Designing an antibody Fv against a bacterial glutathione S-transferase N-terminal domain-containing protein

A surface that sets proline and aromatic rings beside charged side chains poses a double problem: a binder must cover the nonpolar atoms while leaving each polar group either a partner or access to water. The site on this bacterial glutathione S-transferase N-terminal domain-containing protein was such a surface. All structures and binding effects described here were computed, and none was measured.

The target sequence was: MNLILYQFPECPYCQKVLKVIEELKIDVQLKNTRTSSKDREELIALNGKTQVPCLVIDKKPMLESDDIVAWLRKNYAA

The starting Fv, numbered sequentially along each chain rather than by an antibody convention, was: VH: QVQLVQSGAEVKKPGASVKVSCKASGYTFTDYVIHWVRQAPGQGLEWMGYIFPEDGSTKYNEKFKGKATMTSDTSASTAYMELSSLRSDDTAVYYCAREKKGLVFSLAYWGQGTTVTVSS VL: DIVMTQSPSTLSASVGDRVTITCKASQSILGLLAWYQQKPGKAPKLLISDASSLQSGVPSRFSGSGSGTEFTLTISSLQPDDFATYFCQQGFDLPLTFGQGTKLEIK

Folding the sequences together gives this model.
Amino acid sequence: MNLILYQFPECPYCQKVLKVIEELKIDVQLKNTRTSSKDREELIALNGKTQVPCLVIDKKPMLESDDIVAWLRKNYAA
Amino acid sequence: QVQLVQSGAEVKKPGASVKVSCKASGYTFTDYVIHWVRQAPGQGLEWMGYIFPEDGSTKYNEKFKGKATMTSDTSASTAYMELSSLRSDDTAVYYCAREKKGLVFSLAYWGQGTTVTVSS
Amino acid sequence: DIVMTQSPSTLSASVGDRVTITCKASQSILGLLAWYQQKPGKAPKLLISDASSLQSGVPSRFSGSGSGTEFTLTISSLQPDDFATYFCQQGFDLPLTFGQGTKLEIK
């Protein structure tokens, strides 16, 4: 699976997801919507809004940090 | 409907402490940070920090480190802010606030404010 | 810290006037700007998020524009209910910072 996370480190809801990625050692491409206007524009093109965190799973976006955490734990449980 | 209800006004002497409460309802308390914002009489708004009730983590405006201590009680859906070593320039209205759904750092929901008066 | 500077500090206008309040950031904040209305003795009320997104229940005479470092709040036809102080706020970086406020007085 190809995983991309749109986020920025200062977002507490993004940190919730990032902690799970680190815990489960998941290979995810990180895109930073505060330091990269390109990444921000990609997110807007994808969802029509700047909401983060956004996990993209094989081109399908998933919003809401609790849903993202639940999906990661289900699919990458140790 | 999201609602934030704060504790009542406080009158304190210099050197005392005060603890302001902010009771949340209408949403899952652990899902959002609670911000604290102050407004001195006749002045603008000043961000003090936030607490994330899920894990108790905090972020403080550097100006208020050592002055403010933010905590929460998830069983009571209540955030607290304690101000220590009060001085007359701590006289202000203190607000708690919650973010707009889906948008970090835009404050859509506000408590009614708690007036803290520090006088000798 | 990102400094937010509003102009004017006080604005006197008549009912029906078009008024504009400007907010300038000391560095680019992209479009991450909110506008608040505050009436005496009341908490601030969020009017606009992301520079231009009007909150539910806010009258359509309010609009926001701008990106980068310069932003405007416009009231197209001033109503008596619009007497208040207006604040901008950047949501780009911590600490969150507010403009000093613009007091709108109805003549």
């Amino acid at each position: 699976m190809n995983l991309i996370l749109y986020q920025f480190p200062e977002c507490p809801y993004c940190q919730k997801v990032l902690k799970v990625i680190e815990e489960l050692k998941i290979d995810v491409q990180l895109k930073n919507t505060r330091t990269s206007s390109k990444d921000r524009e990609e997110l807007i093109a994808l969802n029509g809004k700047t909401q983060v965190p956004c996990l993209v799973i094989d081109k399908k976006p998933m919003l809401e940090s609790d849903d993202i955490v639940a999906w990661l734990r289900k699919n990458y449980a140790a | 409907q999201v609602q934030l209800v704060q504790s009542g006004a406080e009158v304190k002497k210099p050197g005392a402490s005060v603890k302001v409460s902010c009771k949340a309802s209408g949403y899952t308390f652990t899902d959002y940070v609670i911000h604290w914002v102050r407004q001195a009489p006749g002045q603008g708004l000043e961000w003090m920090g936030y607490i994330f009730p899920e894990d108790g983590s905090t972020k403080y405006n550097e100006k208020f480190k050592g002055k403010a201590t933010m905590t929460s009680d998830t069983s009571a859906s209540t955030a607290y802010m304690e101000l220590s070593s009060l001085r007359s320039d701590d006289t202000a209205v203190y607000y708690c606030a919650r973010e707009k759904k889906g948008l970090v750092f835009s404050l859509a929901y506000w408590g009614q404010g708690t007036t803290v008066t520090v006088s000798s | 810290d990102i400094v937010m500077t509003q102009s004017p500090s006080t604005l006197s206008a008549s009912v029906g006037d078009r008024v504009t309040i400007t907010c300038k950031a000391s560095q680019s904040i992209l479009g991450l700007l909110a506008w608040y209305q505050q009436k005496p003795g009341k908490a601030p009320k969020l009017l606009i998020s992301d520079a231009s997104s009007l909150q539910s229940g806010v009258p359509s005479r309010f609009s926001g524009s701008g990106s980068g470092t310069e932003f405007t709040l416009t009231i197209s036809s001033l109503q008596p209910d619009d007497f208040a102080t207006y604040f901008c706020q950047q949501g780009f970086d911590l600490p969150l910072t507010f403009g000093q406020g613009t007091k709108l007085e109805i003549k």

In the starting model, the heavy chain covered target F8, C11, P12 and Y13 and formed salt bridges with target K16 and K19. The light chain met target R34 and T50. Each candidate was made from the baseline, the best design so far, and compared with it.

Candidate 1 carried heavy-chain V33→D in CDR-H1, where valine lay against target P12 and Y13 and hydrogen-bonded to Y13 through its backbone. It was predicted to bind far worse. No reliable pose emerged, but a charge would probably have been costly to bury against those rings.

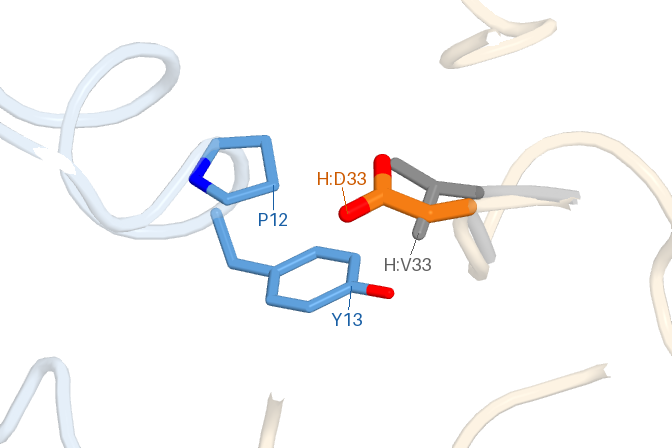
Heavy-chain V33→D is overlaid on the baseline pose near target P12 and Y13, with the old side chain gray, the new one orange and target residues blue. Throughout, dashed lines are the polar contacts of just the one model drawn; a bond that most other predictions lack is treated as absent in the text.

Candidate 2 combined heavy-chain D31→T and E99→L. The aspartate sat near the like charge of target D66, while the glutamate, in CDR-H3, touched and hydrogen-bonded to target Y13. Predicted binding was far worse, and the complex could not be placed with confidence. Leucine's inability to make that side-chain bond was a plausible cause, though the swaps were not separated.

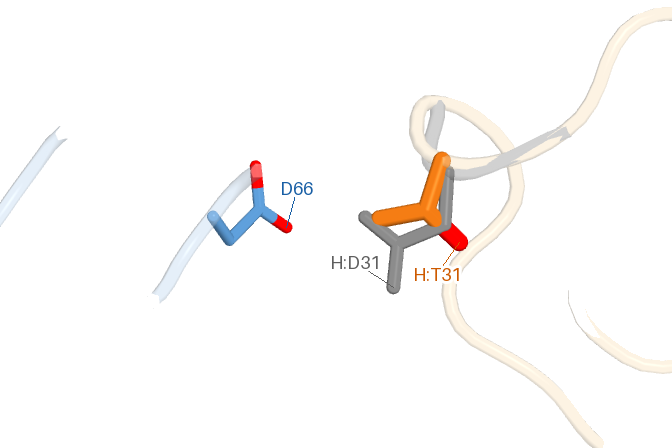
Heavy-chain D31→T is overlaid on the baseline pose beside target D66.

In candidate 3, heavy-chain V104→L enlarged a CDR-H3 residue nestled against target F8, C11 and Y13. This variant was predicted to bind worse. Leucine kept the same partners, but light-chain L32 lost contact with target R34 and light-chain D93 moved away from target E10, suggesting that the extra bulk shifted the Fv.

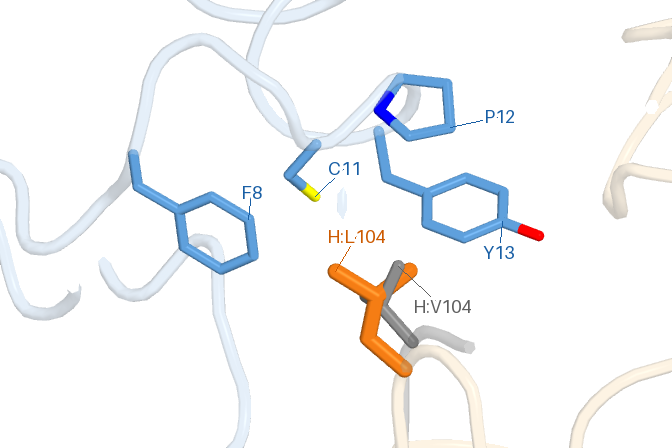
Heavy-chain V104→L is shown among target F8, C11, P12 and Y13.

Candidate 4 paired heavy-chain V33→G, at the contact with target P12 and Y13, with light-chain F92→Y, whose CDR-L3 ring rested on target R34. The pair was predicted to bind far worse and gave no dependable pose. Removing the valine's nonpolar surface may have been responsible, although neither swap was tested alone.

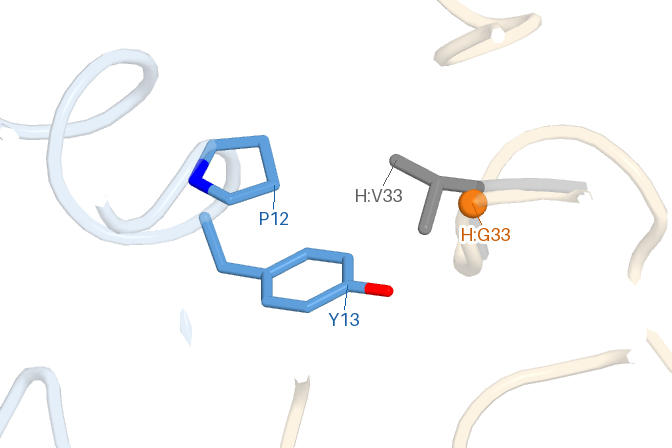
Heavy-chain V33→G is overlaid on the baseline pose with target P12 and Y13.

Heavy-chain E99→D, in candidate 5, shortened the acid that hydrogen-bonded to target Y13. It was predicted to bind better and became the baseline. Aspartate preserved both the bond and the packing, and heavy-chain V104 gained contact with target P12. The shorter side chain perhaps let CDR-H3 settle more closely in this setting.

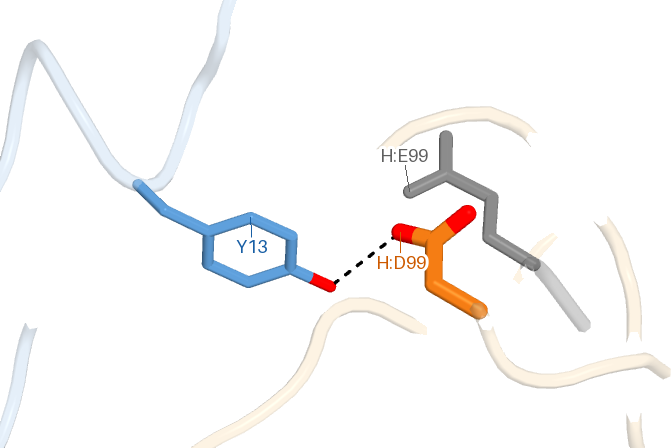
Heavy-chain E99→D is shown beside target Y13.

Candidate 6 introduced heavy-chain G102→L at a CDR-H3 glycine that only grazed target Q51. The prediction was for worse binding. Leucine packed against Q51, and heavy-chain K101 reached target Y13 and D66 while nearing the like charge of target K16. Meanwhile, heavy-chain V104 left target P12, and light-chain D50 lost its hydrogen bond to target T50. The rearrangement apparently cost more than it supplied.

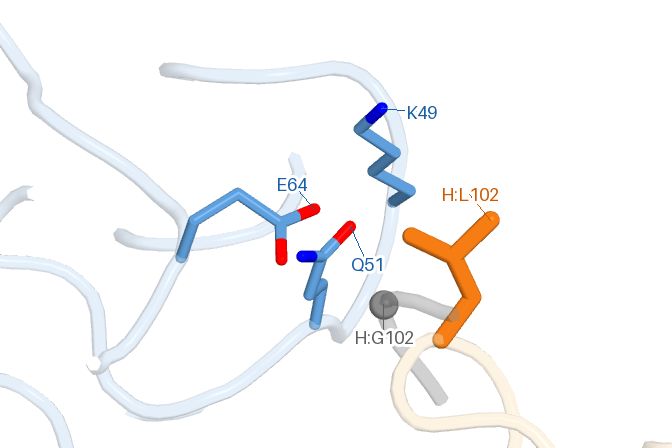
Heavy-chain G102→L appears with target K49, Q51 and E64.

Candidate 7 joined heavy-chain F105→G to light-chain G91→A. The CDR-H3 phenylalanine covered target F8 and P12, and the CDR-L3 glycine's backbone hydrogen-bonded to target R34. Together the swaps made predicted binding far worse. The new glycine held no steady contact and the alanine scarcely reached R34, so either loss could have contributed.

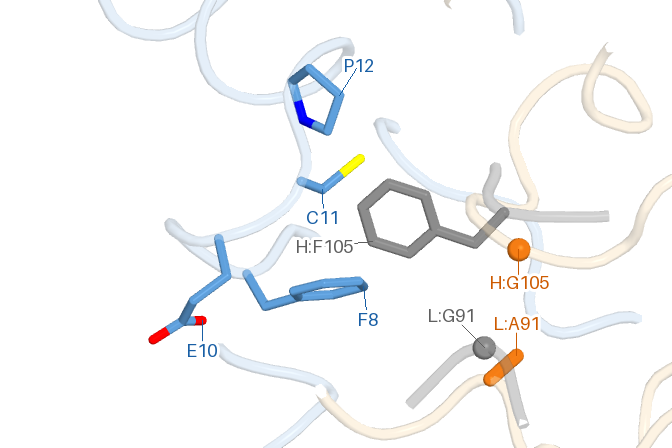
Heavy-chain F105→G and light-chain G91→A appear with target F8, E10, C11 and P12.

In candidate 8, light-chain G31→I added a branched side chain where CDR-L1 brushed target R40. It was predicted to bind far worse. Isoleucine gained contact with target T50, which did not explain the decline; the loop may have needed glycine's small size or backbone freedom.

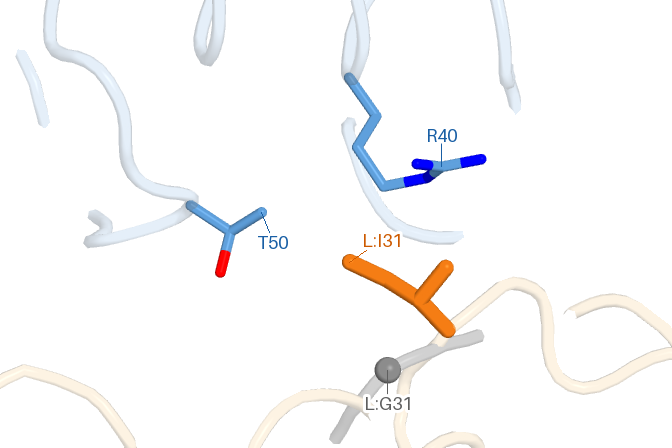
Light-chain G31→I is shown with target R40 and T50.

Heavy-chain Y50→L, in candidate 9, replaced a CDR-H2 ring lying on target P12. Binding was predicted to be worse. Leucine hardly reached the proline, and heavy-chain V104 lost it too, although light-chain D50 gained packing on target T50. A flat ring probably covered the proline more effectively.

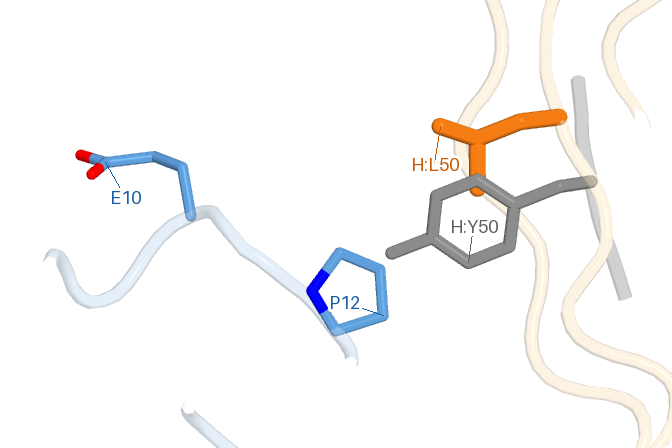
Heavy-chain Y50→L is shown near target E10 and P12.

Candidate 10 carried heavy-chain K101→G, removing a CDR-H3 lysine in marginal contact with target E64. It was predicted to bind worse. The glycine skimmed target Y13, heavy-chain G102 bonded backbone to backbone with target V52, and heavy-chain L103 met target Q51. However, heavy-chain V104 lost target P12, suggesting that a looser loop had adopted a less useful shape.

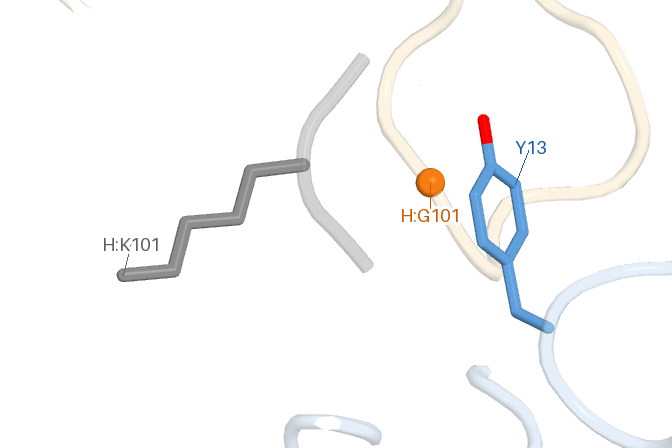
Heavy-chain K101→G appears near target Y13, with the old binder overlaid on the new pose.

Candidate 11 made heavy-chain F105→G alone, deleting the ring over target F8 and P12. Predicted binding was far worse, with no lasting contact from the glycine. Losing this ring was therefore sufficient for a large decline like that of candidate 7, while the effect of light-chain G91→A remained unknown.

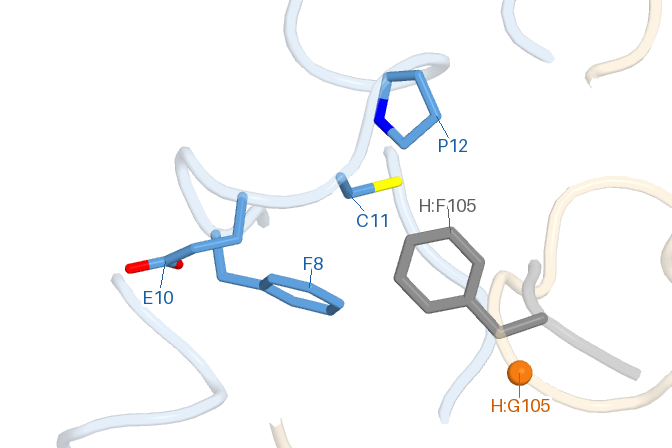
Heavy-chain F105→G is shown among target F8, E10, C11 and P12.

In candidate 12, light-chain F92→I changed a residue that lay against target R34 and hydrogen-bonded to it through the backbone. It was predicted to bind about as well as the baseline, which was retained. Isoleucine kept both interactions, so neither seemed to require an aromatic ring.

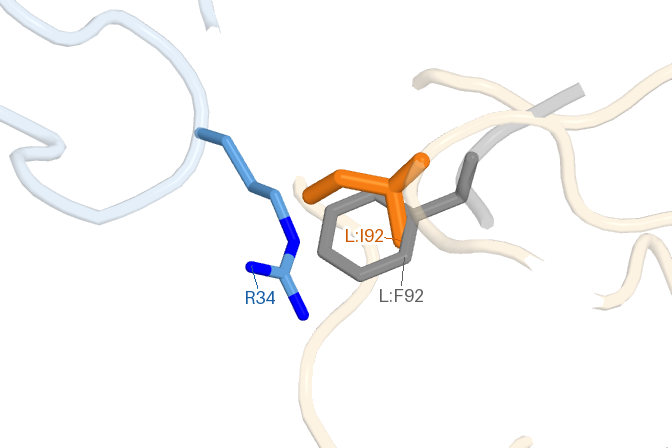
Light-chain F92→I is shown beside target R34.

Candidate 13 combined heavy-chain Y50→F, over target P12, with light-chain L30→R, where leucine leaned on target R40. The combination was predicted to bind worse. Both contacts survived, and arginine added a hydrogen bond to target S37. Positive charge beside R40 or the missing tyrosine hydroxyl might have outweighed that gain.

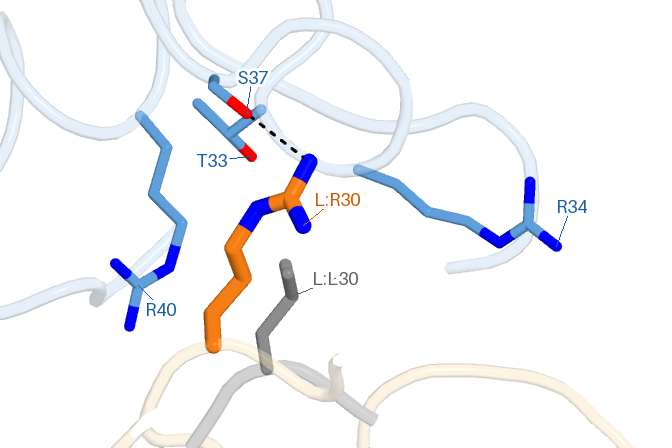
Light-chain L30→R appears with target T33, R34, S37 and R40.

Candidate 14 made light-chain L32→D and F92→Y, changing nonpolar side chains that both touched target R34. It was predicted to bind better, and both swaps entered the baseline. Aspartate formed a salt bridge with target R40, while tyrosine kept the earlier interactions and added a hydrogen bond to the backbone of target R34. Polar partners seemed to suit this arginine-rich patch, though the credit could not be divided.

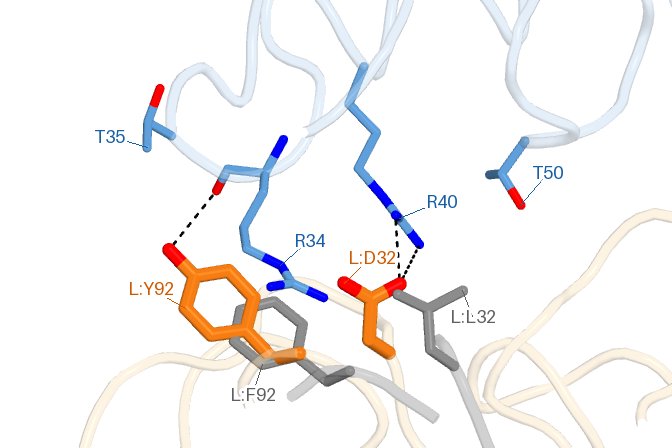
Light-chain L32→D and F92→Y appear with target R34, T35, R40 and T50.

Light-chain Y92→H, in candidate 15, replaced the tyrosine that packed against and hydrogen-bonded to target R34. This design was predicted to bind far better and became the baseline. Histidine retained those interactions, while light-chain L30 reached target S37, the light-chain G31 backbone bonded to target R40, and light-chain D32 closed against target R34. The smaller polar ring probably let CDR-L1 approach more closely.

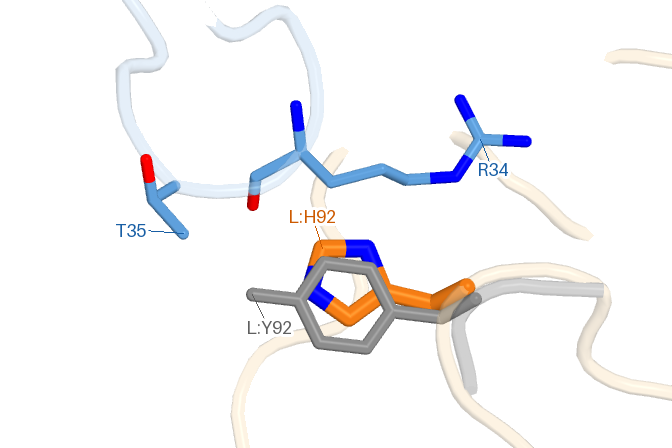
Light-chain Y92→H is shown beside target R34 and T35.

Candidate 16 lengthened two heavy-chain acids through D31→E, near target D66, and D99→E, at the hydrogen bond to target Y13. Predicted binding was essentially unchanged, and the baseline stood. Each acid kept its partner, though heavy-chain V33 stopped packing on Y13. Aspartate's earlier advantage may have depended on its surroundings or been offset here by the other swap.

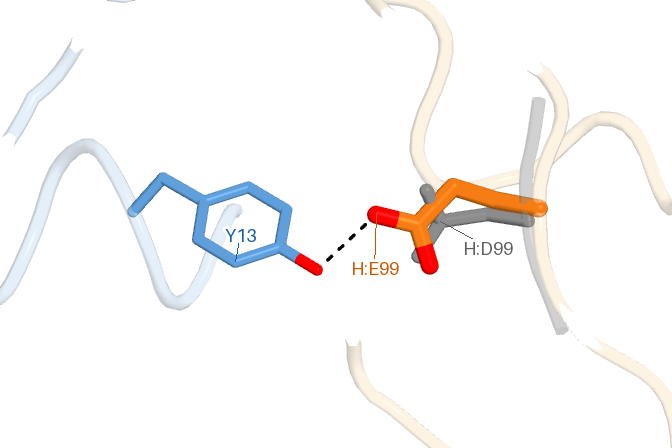
Heavy-chain D99→E is shown beside target Y13.

Candidate 17 paired light-chain L30→F with H92→Y. The leucine spanned target R34, S37 and R40, and the histidine engaged target R34. The result was predicted to bind far worse. Phenylalanine held only S37, and although tyrosine kept the histidine's interactions, light-chain G31 lost its bond to target R40, and light-chain packing on target T50 and E10 disappeared. Reversing the histidine swap likely explained much of this, leaving phenylalanine's share uncertain.

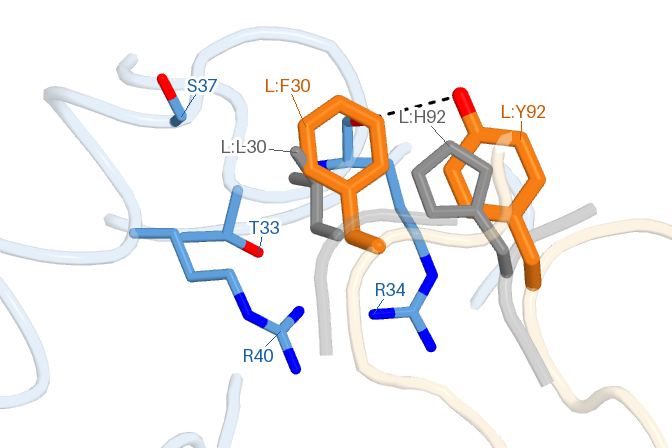
Light-chain L30→F and H92→Y appear with target T33, R34, S37 and R40.

The best design overall was candidate 15, which carried heavy-chain E99→D and light-chain L32→D and F92→H. It had a confidently modelled interface and was predicted to bind far better than the start.

Its sequence was: VH: QVQLVQSGAEVKKPGASVKVSCKASGYTFTDYVIHWVRQAPGQGLEWMGYIFPEDGSTKYNEKFKGKATMTSDTSASTAYMELSSLRSDDTAVYYCARDKKGLVFSLAYWGQGTTVTVSS VL: DIVMTQSPSTLSASVGDRVTITCKASQSILGDLAWYQQKPGKAPKLLISDASSLQSGVPSRFSGSGSGTEFTLTISSLQPDDFATYFCQQGHDLPLTFGQGTKLEIK

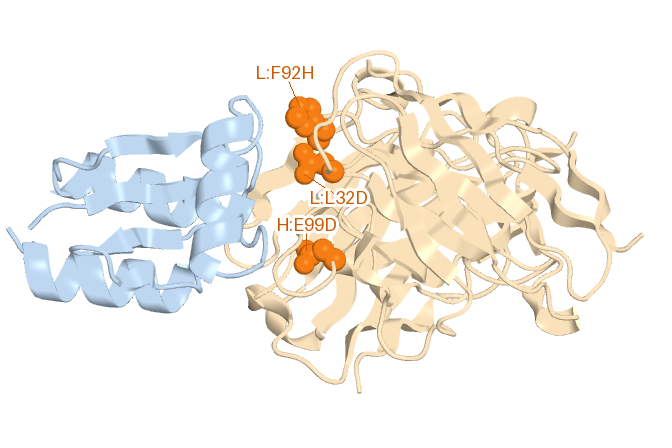
The final complex shows the target in pale blue and the binder in pale orange, with side chains that differ from the start as orange spheres.

Around target F8, P12 and Y13, the predictions favored closely fitted nonpolar cover: valines at heavy-chain 33 and 104 and aromatic rings at heavy-chain 50 and 105, alongside the unvaried heavy-chain F52. An acid at heavy-chain 99 supplied the hydrogen bond to target Y13, with aspartate preferred in the direct comparison. Around target R34 and R40, the favored arrangement was histidine at light-chain 92 and aspartate at light-chain 32, supported by light-chain L30 and G31.

The predictions disfavored charge at heavy-chain 33, stripping the side chains from heavy-chain 101 or 105, and adding bulk at heavy-chain 102 or 104 or light-chain 31. A new contact alone was often insufficient. The swaps predicted to bind better matched the local chemistry while leaving neighboring residues room to reach the target.